Redesigning a nanobody's grip on a DUF2442 protein, one change at a time

The target is a DUF2442 domain-containing protein from Hoeflea, and the binder is a nanobody, a single antibody domain that makes its contacts mainly through three loops called CDRs. Residues in both chains are numbered sequentially along the sequences shown here.

Target sequence: MTDSFPLVDVISARPREGQVLSLTFSTGEIGEISLAKMIETGGPMVEPLRDPAVFAQVFVELGAPAWPHGFDLDAIALYIDMRDRGLLRKPAA

Starting nanobody: QVQLVESGGGLVQAGGSLRLSCAASGRTFSDYNMAWFRQAPGKEREFVAAVRWYGRTKYADSVKGRFTISRDNAKNTVFLQMNSLKPEDTAVYYCAAGYKWISSLGEGNYDYWGQGTQVTVSS

The predicted pose of the binder on its target:
């Protein structure tokens, strides 16, 4: 049993132009991530996000970014990816 | 685009084992969560197991302790080790791939699908 994944939640998700989310994690870290590559994959759950009005409806549910049509993201996956790509920072306190 | 080809299905006696493989080609395999679904005759397709791009696994309750999903990113392959097989495991098994940030286990969150491999468990 080697489950050592970080236990993180997204506590804030804000839409930005260009299919970008601004995220705050339960660790206090913040960052921005483009969802363009995910949206390019197509498929019925991601295709609505091509509409900026739908993209802007993002909210946080159960510690993850979610949209009203029933699509949600994996907070741990986002955190690991953003950390490994150097996209996270701690705000100055 | 990702192309998925399953193999390893067949006929097995109850209590036996099978190992399914799914070979992926095309775009970067490491950007995808991988899953197995199955569909028995007259039933809706159901989730079996998933492995996230970062390694976390999840199983349907009906297969926990008997099935193990694993992935080999160097070989672009996902596996399903199926032990202690039961007649109710009889189904066509499908390999599926969904983008790495997508959370849901529902089949609508997987963009790429194989053609399936038949598993038949006789009593």
């Amino acid at each position: 049993m080697t489950d050592s994944f970080p236990l993180v939640d997204v506590i804030s998700a804000r839409p930005r132009e260009g299919q970008v989310l601004s995220l705050t994690f339960s660790t206090g870290e913040i960052g921005e991530i483009s969802l363009a590559k995910m949206i390019e994959t197509g498929g019925p759950m991601v295709e609505p996000l091509r509409d900026p009005a739908v993209f802007a409806q993002v909210f946080v549910e159960l510690g993850a970014p979610a949209w009203p049509h029933g699509f949600d993201l994996d907070a741990i996956a986002l955190y690991i990816d953003m950390r490994d790509r150097g996209l996270l920072r701690k705000p100055a306190a | 685009q990702v192309q998925l080809v399953e193999s390893g299905g067949g006929l097995v006696q109850a209590g036996g084992s099978l190992r399914l493989s799914c070979a992926a080609s095309g775009r970067t395999f490491s950007d995808y969560n991988m899953a197995w679904f199955r569909q028995a005759p007259g039933k809706e397709r159901e989730f079996v197991a998933a492995v996230r791009w970062y390694g976390r696994t999840k199983y349907a309750d009906s297969v926990k302790g008997r099935f193990t999903i694993s992935r080999d990113n160097a070989k672009n392959t996902v596996f399903l080790q199926m032990n202690s097989l039961k007649p109710e495991d009889t189904a066509v098994y499908y390999c599926a791939a969904g983008y790495k940030w997508i959370s849901s286990l529902g089949e609508g969150n997987y963009d790429y699908w194989g053609q399936g491999t038949q598993v038949t468990v006789s009593s």

The site combines greasy and charged surface. Two helical stretches, one around K37, M38 and T41 and the other running from I76 to R85, supply much of it. Strand residues I33 and S34 lie alongside, and loops add F5, M45 and the run F71, D72, L73 and D74. Oily patches therefore sit close to acidic D72, D74 and D81, with basic K37 and R85 nearby. In the starting model, the nanobody covers this surface with CDR2 and a long CDR3.

No binding measurements stand behind this document: the structures are computed models, and every effect described is a prediction. Each design below is compared with the parent, meaning the best design so far, which at first is the starting nanobody.

1. The first design carries R56->L, a change in CDR2. It comes out level with the parent in the prediction, so R56 stays. In the parent, the binder's R56 rests against the target's F5, and L56 does the same. Arginine's long carbon chain can cover an aromatic ring much as leucine can, which may be why removing the charge matters so little.

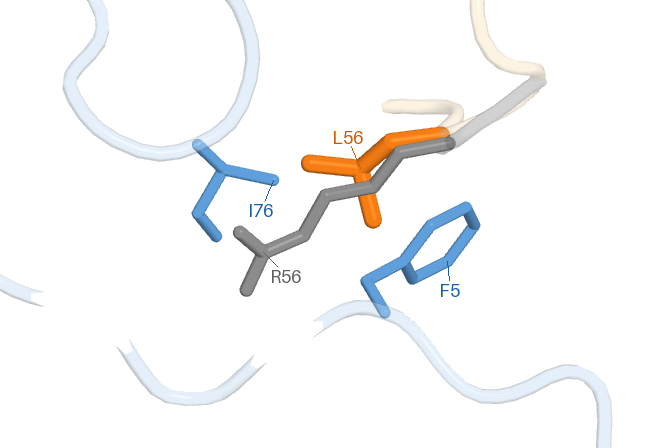
R56->L in close-up, with the old side chain in gray, the new one in orange and the target's F5 and I76 in blue. Here and below, any dashes link polar atoms that lie close in one sampled model; a bond that most other predictions lack is treated as absent in the text.

2. Next comes S103->N, in CDR3. This design outperforms the parent in silico, and N103 is carried forward. The binder's S103 already shares a backbone-to-backbone hydrogen bond with the target's D72 and touches D72, L73 and D74. N103 keeps all of that and adds a hydrogen bond to D72. Asparagine's larger polar side chain probably suits this acidic loop better than serine's short one. The binder's Y54 also gains a contact with D74.

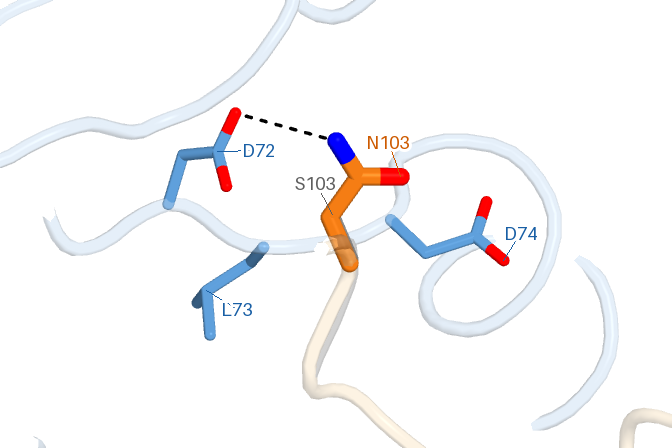
S103->N in close-up beside the target's D72, L73 and D74.

3. W101->Y swaps one large aromatic residue for another in CDR3, on the parent that now holds N103. The design comes out ahead in the prediction, and Y101 joins N103 in the parent. W101 lies across I33, S34, L35, M38, A77, L78 and D81 of the target, with hydrogen bonds to D74 (backbone to backbone) and D81. Y101 gives up the contacts with S34 and A77, keeps both hydrogen bonds and gains another to R85. A plausible reading is that tyrosine's hydroxyl suits this partly charged pocket, while its ring still covers the greasy part.

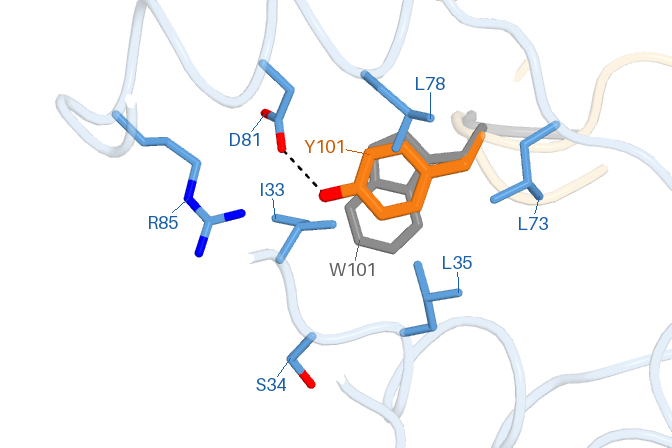
W101->Y in close-up, with the target's I33, S34, L35, L73, L78, D81 and R85.

4. R56->L returns, this time on the parent with N103 and Y101. Again it is predicted to leave binding about where it was, and R56 remains. The new leucine still covers the target's F5, as arginine does. In this model the binder's R27, in CDR1, also lies close to the target's K37, a pairing of like charges that would not be expected to help. Even so, the overall prediction hardly moves.

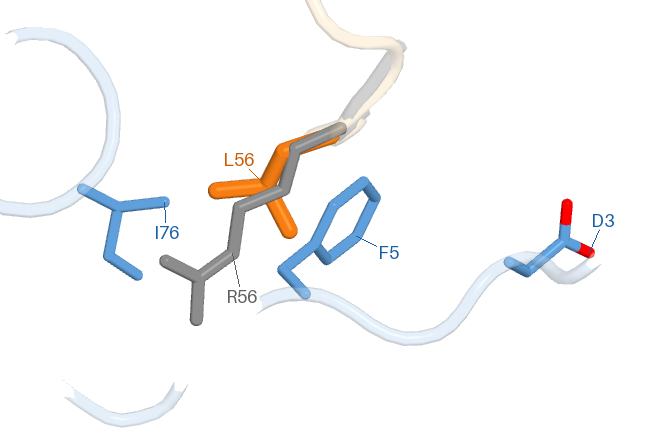
R56->L on the newer parent, with the target's D3, F5 and I76.

5. Y101->G strips the side chain from the middle of CDR3. The design is predicted to diminish binding severely, and the parent keeps Y101. Glycine loses the tyrosine's contacts with I33, L35, M38, L78 and D81, along with its hydrogen bonds to D74, D81 and R85, leaving only a faint touch on A77. The whole modelled pose shifts. The neighboring I102 takes up a backbone hydrogen bond with D74 and reaches L78, but the binder's W53 and Y99 lose contacts elsewhere. Without a ring to fill the pocket, the loop probably has little to anchor it.

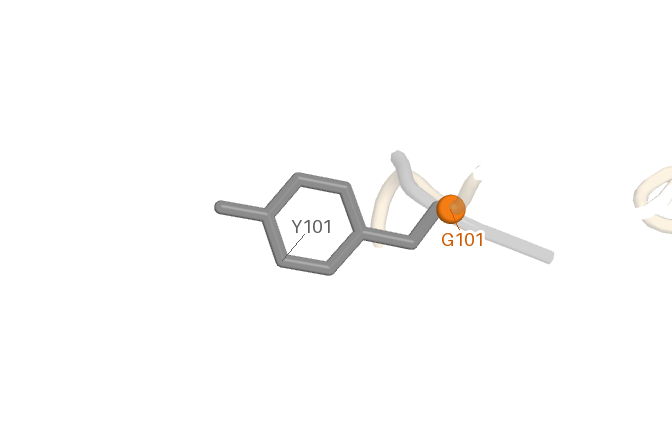
Y101->G, with the old binder laid onto the new pose; no target residue is close enough to be drawn.

6. Y32->F removes a single hydroxyl group in CDR1. Computed binding is essentially unchanged, and Y32 stays in the parent. The tyrosine makes only slight contact with the target's T41, and the phenylalanine makes no steady contact at all. A residue at the margin of the interface has little to lose, which fits the flat result.

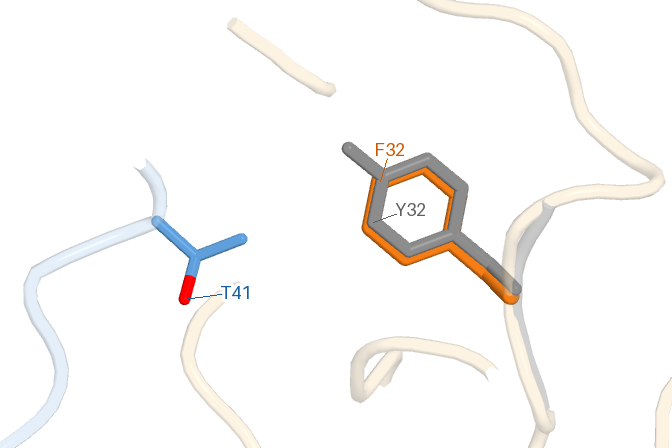
Y32->F in close-up near the target's T41.

7. N103->V puts a greasy, branched side chain where the parent has asparagine. The design underperforms in silico, so N103 is kept. V103 still touches D72, L73 and D74, but both hydrogen bonds with D72 disappear, the backbone one included. Other contacts go too: the binder's Y54 with D74, Y101's hydrogen bond to R85, and N109 with M45. Valine cannot offer a side-chain hydrogen bond to an acidic residue, a likely part of the loss.

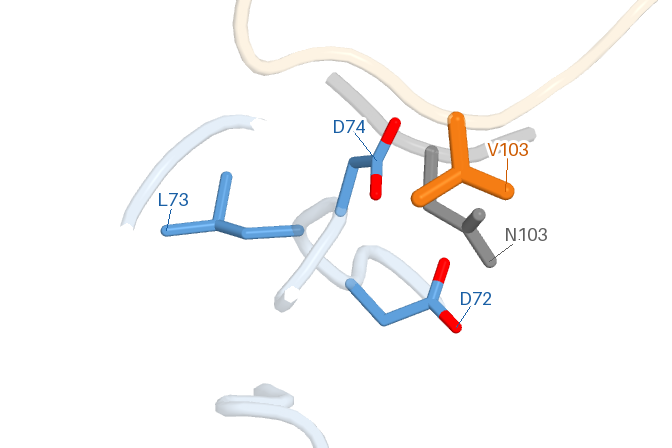
N103->V in close-up beside the target's D72, L73 and D74.

8. N103->I tries a larger greasy residue at the same place. This design, too, is expected to hurt binding, and N103 stays. As with valine, the contacts with D72, L73 and D74 survive while the hydrogen bonds to D72 vanish. Here no losses are noted elsewhere, which strengthens the inference that polar pairing with D72 matters more at this position than added oily bulk.

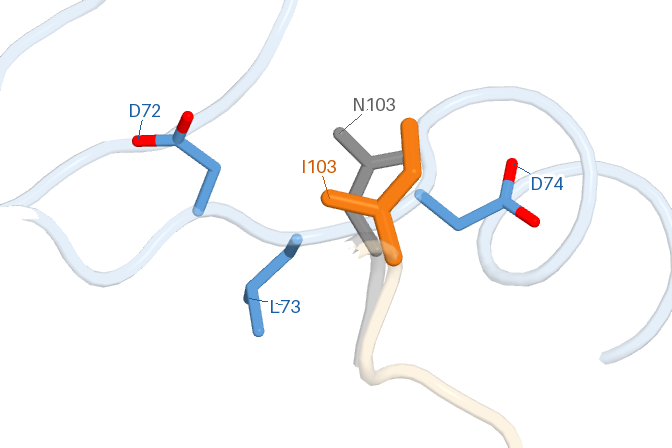
N103->I in close-up, with the target's D72, L73 and D74.

9. Y99->R replaces an aromatic residue near the start of CDR3 with a positively charged one. The design falls far behind the parent in the prediction, and Y99 remains. The tyrosine lies over the target's K37 and M38. The arginine abandons both and turns to T41, touching it and forming hydrogen bonds to its side chain and backbone. Those new bonds evidently do not compensate in the model. Losing the ring's greasy cover, and bringing a positive charge into the neighborhood of K37, may both count against it.

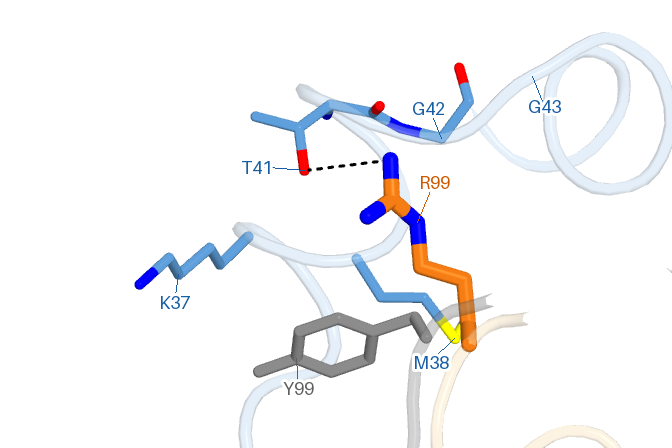
Y99->R in close-up, with the target's K37, M38, T41, G42 and G43.

10. K100->H changes the CDR3 lysine beside Y101. It is predicted to weaken binding greatly, so the parent retains K100. That lysine forms a salt bridge with the target's D81, whereas H100 only grazes A77 and D81. Histidine is mostly uncharged at neutral pH, so it is a poor stand-in for lysine opposite an acid. The binder's N109 also loses its contact with M45, and D111 its hydrogen bond to the backbone of G43.

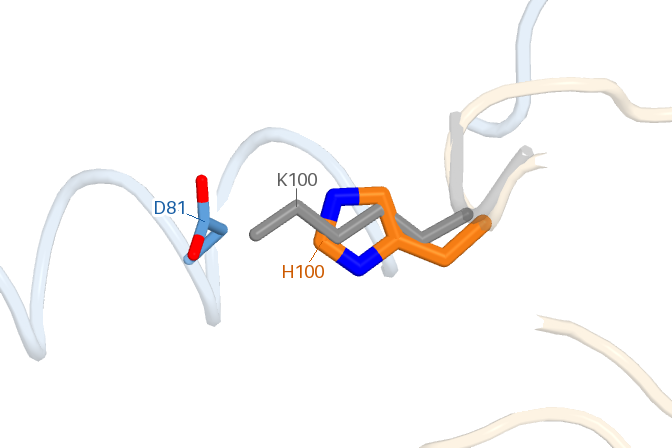
K100->H in close-up facing the target's D81.

11. N109->W introduces a large aromatic side chain late in CDR3. The design comes out behind in the prediction, and N109 stays. On paper the contacts look richer: asparagine touches the target's M45, while tryptophan touches both M45 and F71. Nothing in these contacts explains the poorer result. It is a useful reminder that more greasy contact does not guarantee a better predicted binder.

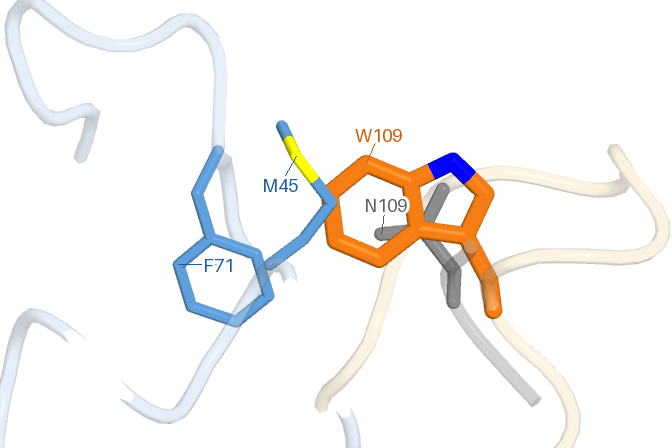
N109->W in close-up, with the target's M45 and F71.

12. G55->A adds one methyl group in CDR2. The prediction barely registers it, and the parent keeps G55. Glycine and alanine alike make only glancing contact with the target's F5. So small an addition at so light a contact would not be expected to change much.

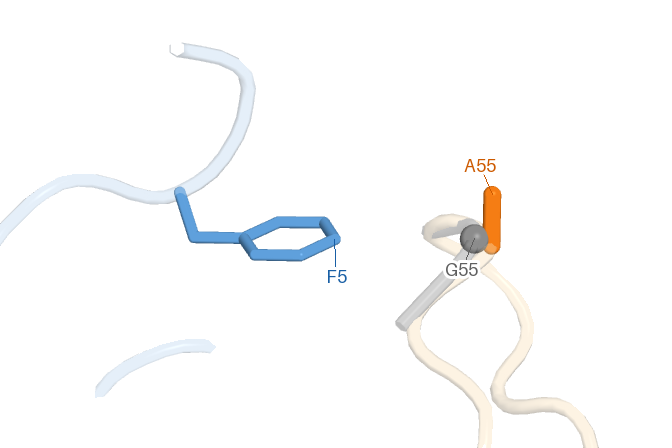
G55->A in close-up near the target's F5.

13. K100->L keeps a sizable side chain at position 100 but removes its charge. This design is expected to hurt binding badly, and K100 is retained. The salt bridge with the target's D81 is gone, and L100 makes only marginal contact with A77. N109 again loses its contact with M45. Histidine and leucine differ in shape and polarity, yet both lose the salt bridge, which points to lysine's charge as the likely key feature here.

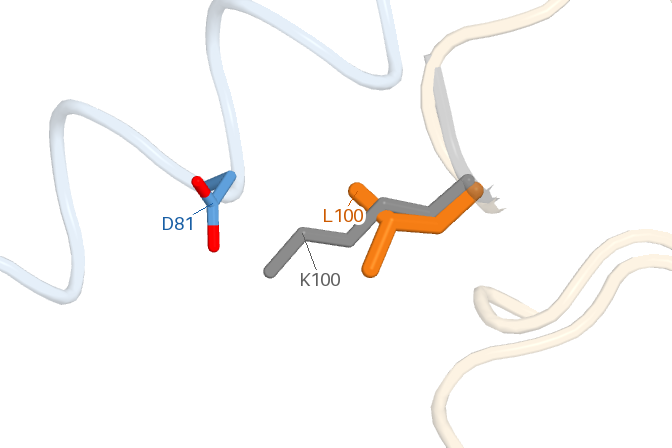
K100->L in close-up facing the target's D81.

14. Y101->K trades the CDR3 tyrosine for a long, positively charged chain. The design does far worse than the parent in silico, leaving Y101 in place. Lysine loses the tyrosine's packing and hydrogen bonds, keeps only a trace of contact with the target's A77, and the modelled pose shifts. I102 picks up L73, L78 and a backbone hydrogen bond with D74, while W53 and Y99 lose some of their contacts. Length and charge do not appear to replace an aromatic ring in this pocket.

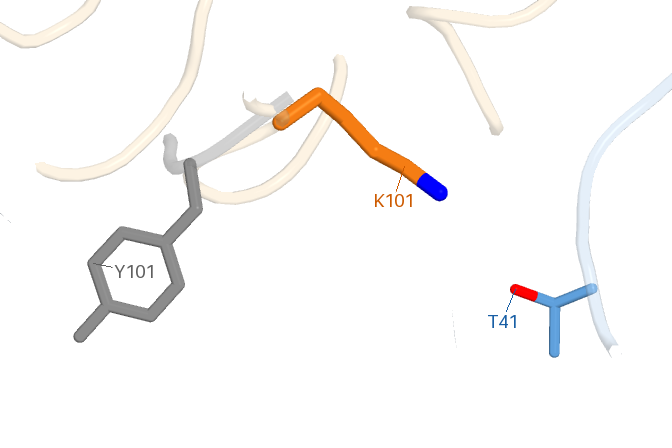
Y101->K, with the old binder laid onto the new pose and the target's T41 drawn.

15. W53->F exchanges one aromatic residue for a smaller one in CDR2. It is predicted to bind about as well as the parent, which keeps W53. Phenylalanine still covers the target's A77 and I80 but no longer reaches D81. The greasy contacts probably do most of the work here, since losing the one with D81 costs nothing visible.

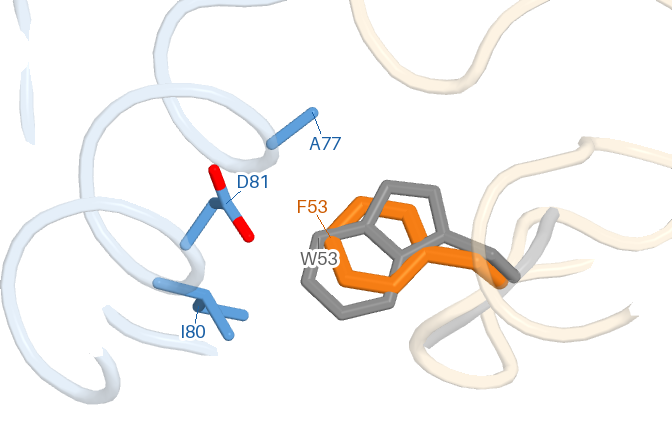
W53->F in close-up, with the target's A77, I80 and D81.

16. Y99->E places a negative charge where the tyrosine sits. The design is predicted to diminish binding, and Y99 stays. Glutamate keeps a contact with M38 and gains a hydrogen bond to T41, but the contact with K37 is lost, and no salt bridge with that lysine appears in its place. Nearby, I102 lets go of M38 and N109 of M45. Like arginine, glutamate lacks the aromatic ring, which may be what this spot needs.

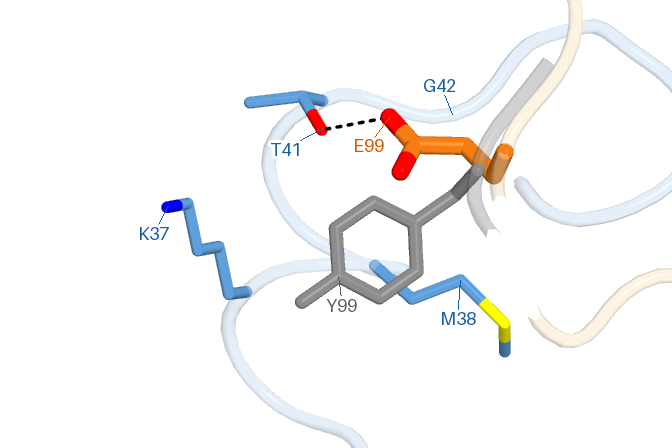
Y99->E in close-up, with the target's K37, M38, T41 and G42.

17. R56->K keeps the positive charge at the CDR2 position that faces F5. The outcome is a tie with the parent in the prediction, and R56 is left as it was. Lysine touches F5 just as arginine does. With arginine, leucine and lysine all ranking alike, light cover over F5 seems to be enough, charged or not.

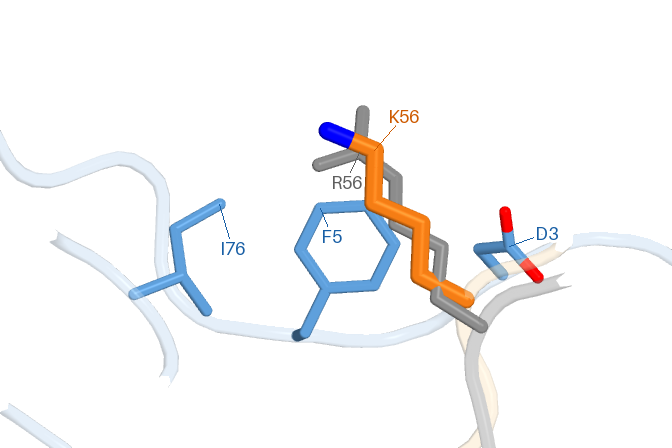
R56->K in close-up, with the target's D3, F5 and I76.

The best design overall is the starting nanobody with S103->N + W101->Y. Each change is predicted to help when it is added, and together they put the design far ahead of the start in the prediction, with an interface modelled confidently.

Final nanobody: QVQLVESGGGLVQAGGSLRLSCAASGRTFSDYNMAWFRQAPGKEREFVAAVRWYGRTKYADSVKGRFTISRDNAKNTVFLQMNSLKPEDTAVYYCAAGYKYINSLGEGNYDYWGQGTQVTVSS

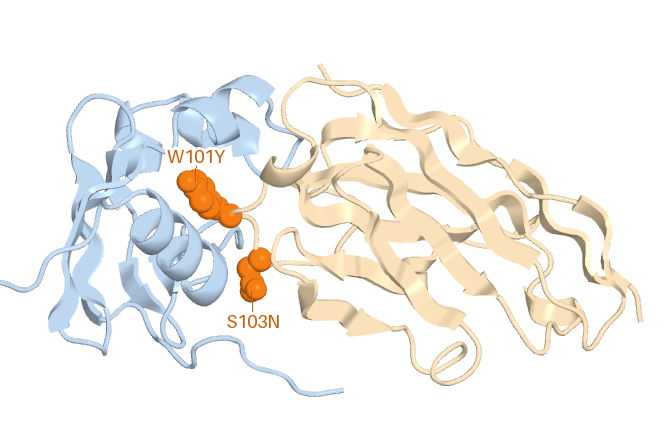
The whole final complex, with the target in pale blue, the binder in pale orange and the side chains that differ from the start shown as orange spheres.

What does this target want from a binder? The predictions favor a CDR3 that combines an aromatic anchor with well-placed polar and charged groups. Position 101 carries much of the interface. It calls for a large aromatic side chain, and tyrosine, which can also form hydrogen bonds to D81 and R85, is preferred over tryptophan. Glycine and lysine there are both predicted to be very costly.

Position 100 wants a positive charge to pair with D81; neither histidine nor leucine holds that salt bridge. Position 103 wants a polar side chain facing D72. Asparagine ranks above serine, while valine and isoleucine lose the hydrogen bonds and fall behind. Position 99 favors tyrosine over K37 and M38, and a charged replacement of either sign is best avoided, arginine most of all. At position 109, tryptophan is a poor choice for reasons the contacts do not reveal.

CDR2 looks more forgiving. Position 53 accepts tryptophan or phenylalanine against A77 and I80, and position 56 accepts arginine, lysine or leucine over F5. Alanine at 55, and phenylalanine at 32 in CDR1, also change little. R52, with its salt bridge to D74, and Y54, which spans F5, D74, I76, A77 and I80, look important in the model, but neither was varied, so their value remains untested even in prediction.

The broader lesson is to match the chemistry of each small patch: aromatic rings over the greasy surface, a positive charge opposite D81, and a hydrogen-bonding side chain beside D72. Extra bulk or new contacts alone are not a reliable guide.